# Fitting a nanobody to a MerR family regulator

Exposed backbone poses a chemical problem for a binder: its polar groups give up water when covered and need new hydrogen-bond partners. This site, on a MerR family transcriptional regulator from Eubacteriales, combined such backbone in its loops with hydrophobic side chains and charges of both signs. All structures and binding effects here were computed rather than measured, and may be mistaken.

Target sequence: MLSIGEFSKICKVSTKTLRYYAEIGLILPSEINPETGYRYYAIEQLETMLLIIRLKSYNFSLEEIKQMIESGELYEEKLYVALTRKREDIRKQLHEQKKRLYQLECDISNLKNGKPIMSYLDDIDVELVDVPKM

Starting nanobody: QVQLQESGGGSVQAGGSLTLSCAASGYTYSIDLMGWFRQAPGKENEGVAAIIPGNGYATYADSVKGRFTISRDNAKDTVYLRMNSLKPEDTAIYYCASIDKDSDDGGVWDYWGQGTQVTVSS

Predicted starting complex, target first:
């Protein structure tokens, strides 16, 4: 058993964040002493916390992460679907940013050649562009 | 500031049941943990049960497991202690207590109610 302070240090997540995660039911302490109120986490919960951190890095909401973790028997299958959908979302964002970059490059080029930026709005073209950074 | 008010105490025969209530008021969104304590005559104060109000996760002292249930109604900012199969040794003053989210010290309960008497006669 790890105290909340020890668990916080290992996971590099503040104790305030861990208390908030417990409040919303995302990850619960394994034990609370009813006399002292001290919170303890099982070592096995380190793996769960690392998964939460990884999913947050992909911009999943805490509610989405909670639902994936609570899935039980279909956990891996639902995780695969969610990750695949997130991949497609990121690919779409990359495509849109490539289009924006191309448009921006065209605007810069037109200004260099003395063309008013407004004179070519009817000629806007749609091309593939890079995914934006998260 | 959080204020806690207990109710529901009284006298009951052994084997009977009682439900205690603890209504919280003030800055109740600051509450991290709520719990029940009891102090029997000539004994030290002991923790009975605690609950995380946000999700209802509950923990119990071994002496009351299976007989007592702590629960919450967040719409009323109220925590309950349902006590079944009461024994004479459950006779005590029962206190509601809470720990704030801003408390950095474990082992210190920030707010306390005034207590309610529970008497279990044989």
């Amino acid at each position: 058993m790890l105290s909340i302070g020890e668990f916080s240090k290992i996971c590099k997540v503040s104790t305030k964040t861990l208390r908030y995660y417990a409040e919303i039911g995302l990850i619960l302490p394994s034990e609370i002493n009813p006399e002292t109120g001290y919170r303890y986490y099982a070592i096995e919960q380190l793996e769960t916390m690392l998964l939460i951190i990884r999913l947050k890095s992909y911009n999943f909401s805490l509610e989405e992460i909670k639902q994936m973790i609570e899935s039980g028997e279909l956990y891996e299958e639902k995780l695969y679907v969610a990750l695949t959908r997130k991949r497609e979302d990121i690919r779409k964002q990359l495509h849109e940013q490539k289009k924006r970059l191309y448009q921006l490059e065209c605007d810069i080029s037109n200004l260099k050649n003395g063309k008013p930026i407004m004179s070519y709005l009817d000629d806007i073209d749609v091309e593939l562009v890079d995914v934006p950074k998260m | 500031q959080v204020q806690l008010q207990e109710s529901g105490g009284g006298s009951v025969q052994a084997g009977g049941s009682l439900t205690l209530s603890c209504a919280a008021s003030g800055y109740t969104y600051s509450i991290d943990l709520m719990g029940w304590f009891r102090q029997a005559p000539g004994k030290e104060n002991e923790g009975v049960a605690a609950i995380i109000p946000g999700n209802g996760y509950a923990t119990y002292a071994d002496s009351v497991k299976g007989r007592f249930t702590i629960s919450r109604d967040n719409a009323k900012d109220t925590v309950y202690l349902r006590m079944n199969s009461l024994k004479p040794e459950d006779t005590a003053i029962y206190y509601c207590a809470s720990i704030d989210k801003d408390s950095d010290d474990g082992g210190v309960w920030d707010y306390w109610g005034q207590g309610t008497q529970v008497t279990v006669s044989s």

Numbering runs sequentially along each chain, without an antibody scheme. Every round altered the nanobody, beginning from the best design so far.

## Round 1: A50G, G106A and G107R

With A50G, G106A and G107R, predicted binding was much weaker. Ala50 in CDR2 had rested against target Pro34. In CDR3, the Gly106 backbone had hydrogen-bonded to target Tyr38, and Gly107 had grazed Thr36 and Tyr38. The variant could not be placed reliably. Replacing glycines may have crowded or stiffened the loop, but no substitution was isolated.

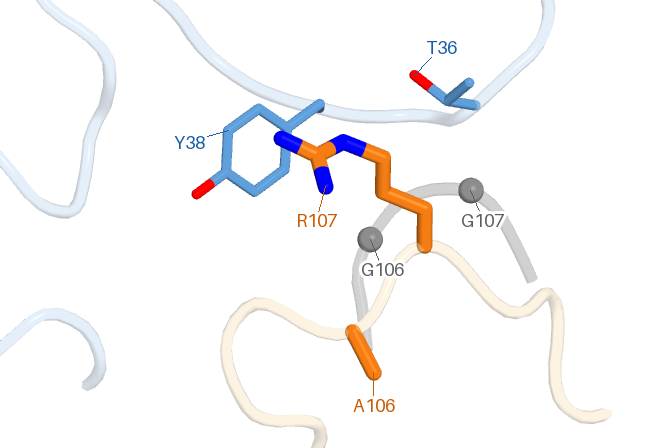
G107R and G106A near target Thr36 and Tyr38, with old side chains gray, new ones orange and target residues blue. Each close-up shows one of several predicted models, with close polar atoms joined by dashes; a bond that most other predictions lack is treated as absent in the text.

## Round 2: D105R

D105R left predicted binding about the same. Neither aspartate nor arginine at this CDR3 position made steady contact with the target, which probably explains why reversing the charge mattered so little. It was not kept.

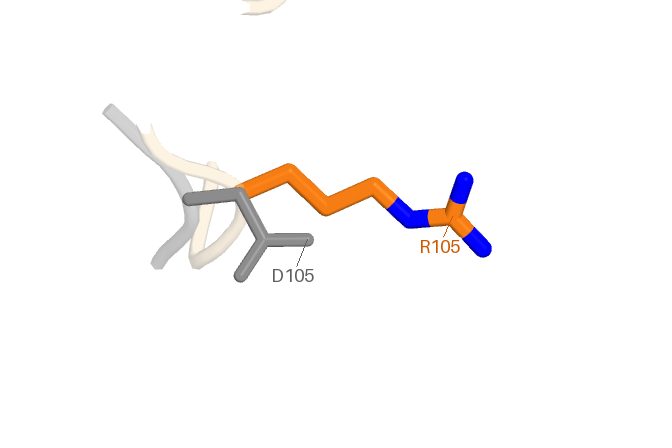
D105R, with no target residue near enough to draw.

## Round 3: I52N, G54R and W109Y

Combining I52N, G54R and W109Y gave a far poorer predicted binder. In CDR2, Ile52 had packed against target Pro29 and Ile32, while Gly54 skimmed Glu23. Trp109 in CDR3 had hydrogen-bonded to the target's Glu35 backbone. No dependable complex emerged. Polar asparagine may have suited the hydrophobic patch badly, though any of the three could have been responsible.

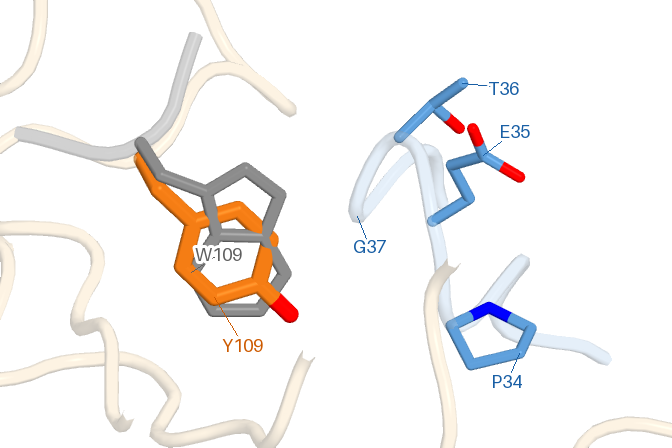
W109Y laid onto the earlier pose, beside target Pro34, Glu35, Thr36 and Gly37.

## Round 4: W109V

The W109V variant was predicted to bind much more weakly. Valine is short and has no counterpart to tryptophan's ring NH, so it could not replace the side-chain hydrogen bond to target Glu35. Its own contacts remained uncertain.

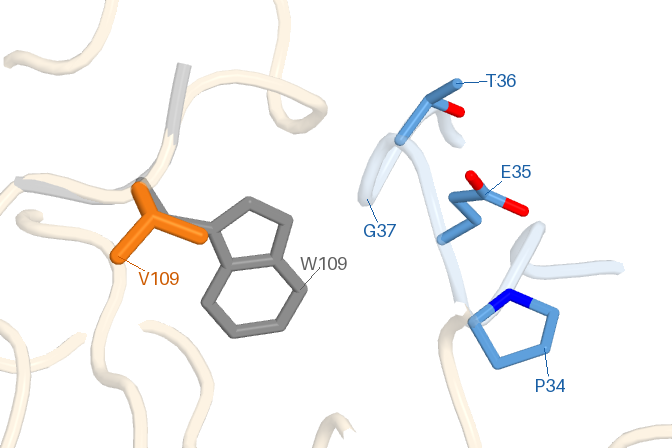
W109V overlaid on the earlier pose, near target Pro34 through Gly37.

## Round 5: L33Y

L33Y was far inferior by the score. Leu33 in CDR1 had made a hydrophobic contact with target Ile32, and the tyrosine variant found no convincing fit. The larger ring, with its polar tip, may have been hard to accommodate.

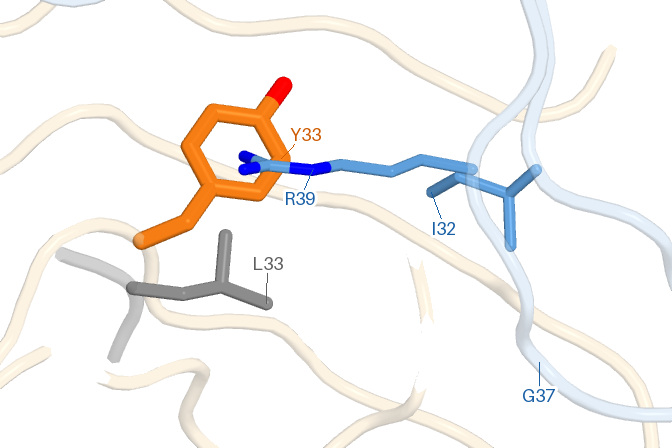
L33Y beside target Ile32, Gly37 and Arg39.

## Round 6: I99S

Predicted binding fell to a much weaker level with I99S. Ile99 in CDR3 had only brushed target Thr36 and Gly37, too little to explain the result, and the variant's placement was uncertain. Isoleucine may have supported the nanobody's own loop.

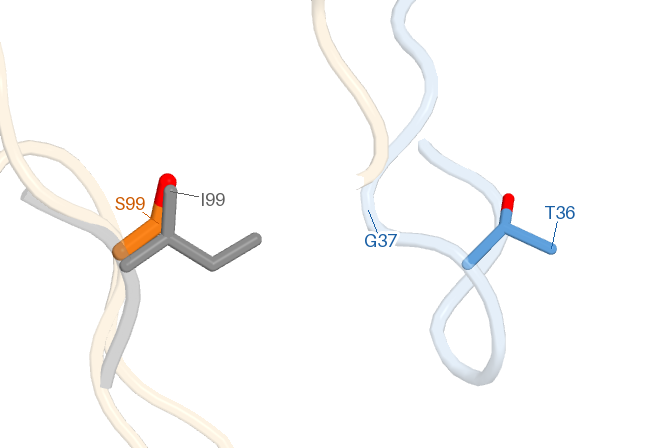
I99S near target Thr36 and Gly37.

## Round 7: Y57T

The Y57T design was about equal by the score and was set aside. Tyr57 in CDR2 had packed against target Leu28 and Ile32 and hydrogen-bonded to the Ser30 backbone. Threonine merely grazed Leu28, and nanobody Ala50 lost contact with Pro34. Losing so much at no apparent cost suggested that the aromatic ring was dispensable.

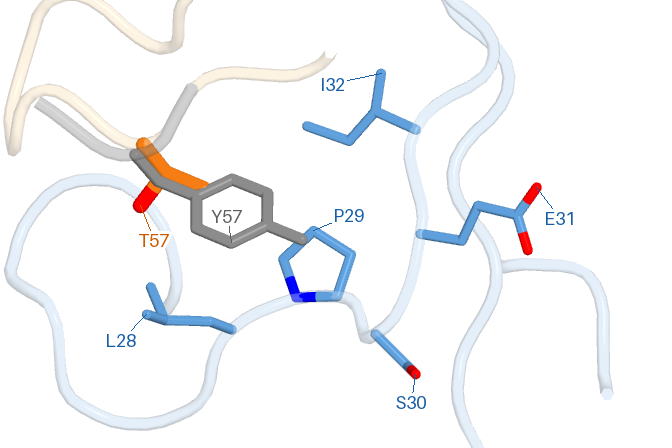
Y57T alongside target Leu28 through Ile32.

## Round 8: L33Y, G54K and G106F

Together, L33Y, G54K and G106F were expected to make a much weaker binder, and no reliable pose was found. Larger side chains replaced the leucine against target Ile32 and the glycines beside Glu23 and Tyr38. Since L33Y had fared similarly alone, the round said little about the other two.

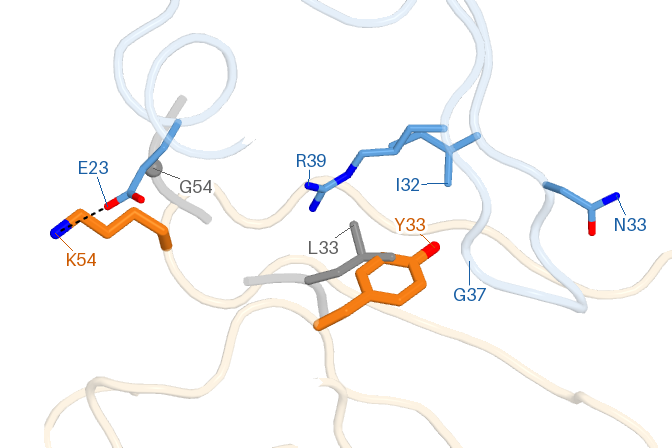
L33Y and G54K with target Glu23, Ile32, Asn33, Gly37 and Arg39.

## Round 9: D32R

D32R produced a poorer predicted binder. Asp32 in CDR1 had formed salt bridges with target Arg19 and Arg39. The variant's pose was uncertain, but a positive charge there would plausibly have turned attraction into repulsion.

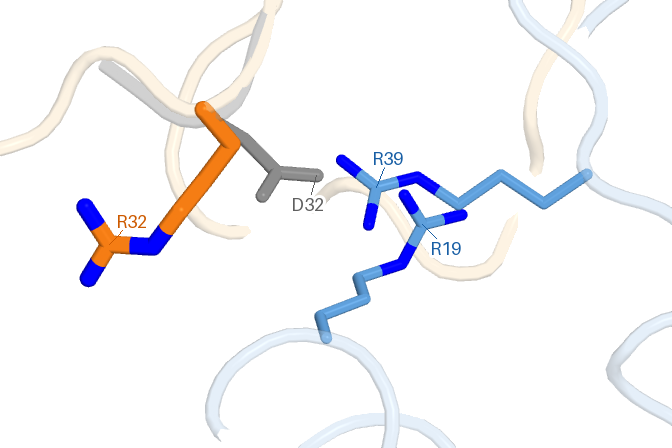
D32R near target Arg19 and Arg39.

## Round 10: T59L

After T59L, the nanobody was predicted to bind far more weakly. Thr59 in CDR2 had both hydrogen-bonded to the target's Ile32 backbone and packed against Ile32 and Pro34. Leucine adds bulk and lacks the hydroxyl, which may explain why no trustworthy complex emerged.

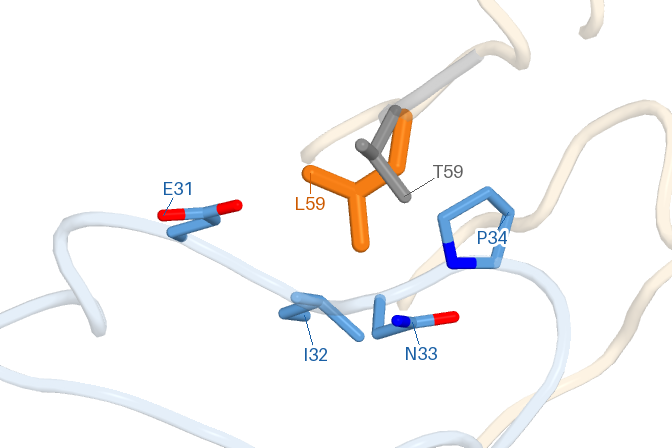
T59L laid onto the earlier pose, next to target Glu31 through Pro34.

## Round 11: W109F

W109F made a far poorer predicted binder, with no dependable placement. Phenylalanine kept an aromatic ring but, like valine, offered no side-chain donor for the target's Glu35 backbone. Aromatic character alone seemed insufficient.

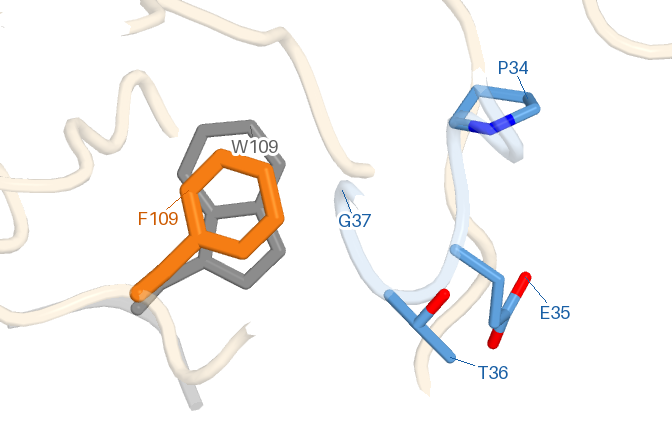
W109F beside target Pro34 through Gly37.

## Round 12: Y57Q

Predicted binding was stronger with Y57Q, which became the best design so far. Glutamine retained tyrosine's packing against target Leu28 and Ile32, added Pro29, and hydrogen-bonded to the backbone of Pro29 instead of Ser30. Nanobody Ala50 lost its Pro34 contact. Longer than threonine and more flexible than tyrosine, glutamine may have followed this loop more comfortably.

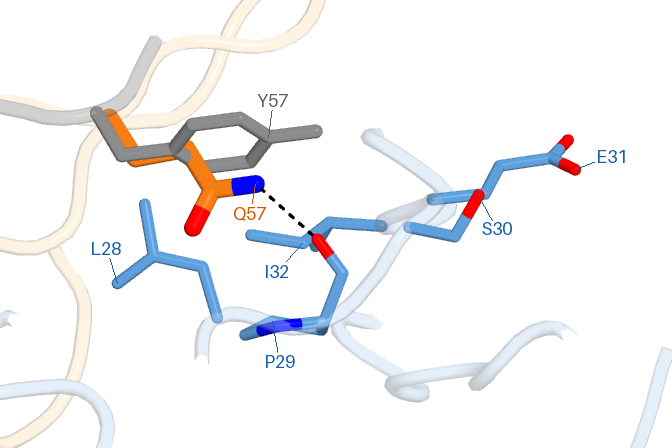
Y57Q alongside target Leu28 through Ile32.

## Round 13: N55S

Added to Y57Q, N55S was superior by the score and was carried forward. Like asparagine, serine at this CDR2 position hydrogen-bonded to the target's Ala22 backbone. Its main chain also bonded to that of Glu23, and nanobody Ile52 gained packing against Ala22. The shorter side chain probably let CDR2 settle closer to the helix.

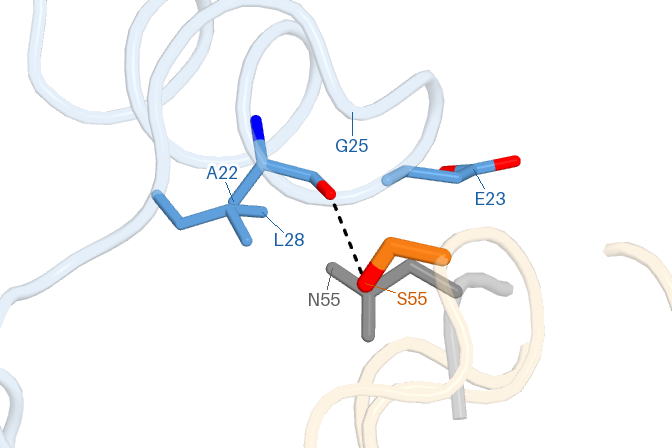
N55S near target Ala22, Glu23, Gly25 and Leu28.

## Round 14: D105R, G106N and W109Y

The combination of D105R, G106N and W109Y was predicted to bind more tightly and became the best design so far. Tyr109 exchanged tryptophan's bond to the target's Glu35 backbone for one to the Pro34 backbone, and packed against Thr36. Unlike phenylalanine, tyrosine has a hydroxyl to donate.

Where Asp105 had made no steady contact, Arg105 lay against target Arg19 despite their like charges. Gly106 had by then only grazed Thr36 and Tyr38, and Asn106 brushed just Tyr38. Nanobody Gly107 switched its backbone hydrogen bond from Thr36 to Tyr38, Ala50 regained Pro34, and Gln57 lost Ile32.

No single substitution could take the credit. D105R had been neutral alone and W109Y had belonged to a much poorer variant, so context may have mattered.

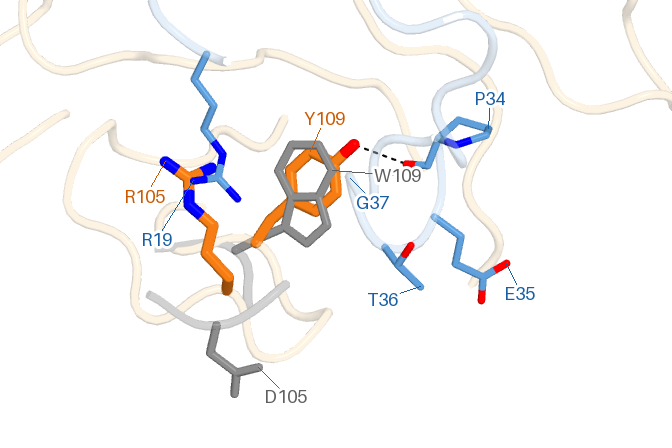
W109Y and D105R with target Arg19 and Pro34 through Gly37.

## Round 15: Q57D, N106Y and Y109H

Introducing Q57D, N106Y and Y109H left a much weaker predicted binder whose pose was uncertain. Gln57 and Tyr109 had bonded to the target backbone at Pro29 and Pro34, while Asn106 skimmed Tyr38. Aspartate normally cannot donate to a carbonyl, histidine has less reach than tyrosine, and tyrosine at 106 added bulk. Any of these could have contributed.

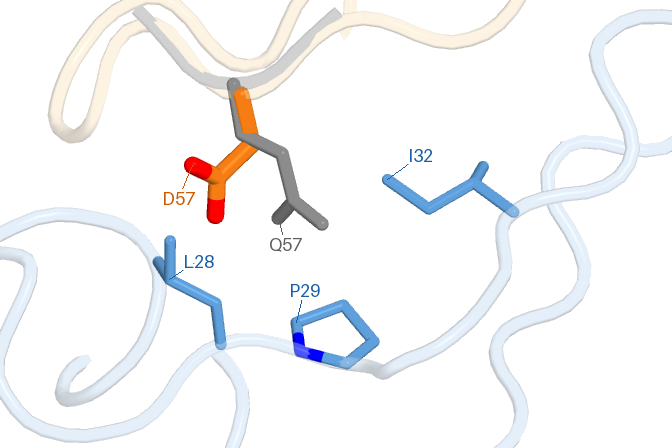
Q57D overlaid on the earlier pose, near target Leu28, Pro29 and Ile32.

## The final design

The best design overall came from round 14 and carried N55S, Y57Q, D105R, G106N and W109Y. It was a far better predicted binder than the starting nanobody, with a confidently modelled interface.

Final nanobody: QVQLQESGGGSVQAGGSLTLSCAASGYTYSIDLMGWFRQAPGKENEGVAAIIPGSGQATYADSVKGRFTISRDNAKDTVYLRMNSLKPEDTAIYYCASIDKDSDRNGVYDYWGQGTQVTVSS

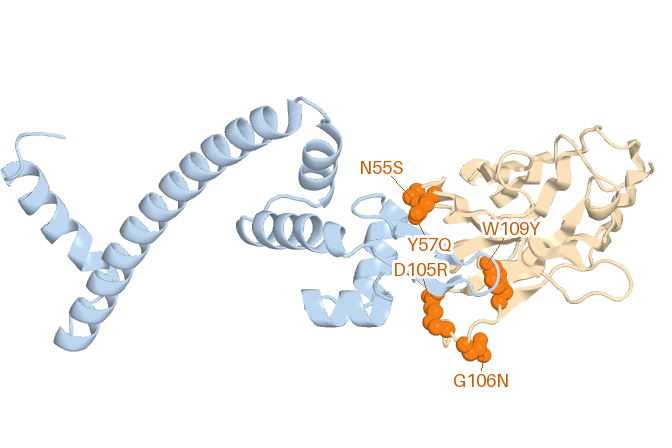
The final complex, with the target pale blue, the nanobody pale orange and side chains differing from the start as orange spheres.

## What this target wanted

The predictions favored polar side chains of suitable length along the target's backbone: nanobody Ser55 at Ala22, Gln57 at Pro29, Thr59 at Ile32 and Tyr109 at Pro34. Hydrophobic packing accompanied them, with nanobody Ile52 against Ala22, Ile32 and Arg39, Ala50 against Pro34, and framework Phe37 against Glu35. Salt bridges paired nanobody Asp32 with Arg39 and Lys101 with Glu23, while the Gly107 backbone bonded to Tyr38.

The predictions disfavored arginine at nanobody position 32, tyrosine at 33, serine at 99, and the side chains tried at 59 and 109 that could not donate a hydrogen bond. They favored matching reach and polarity to the target's backbone over simply adding hydrophobic bulk.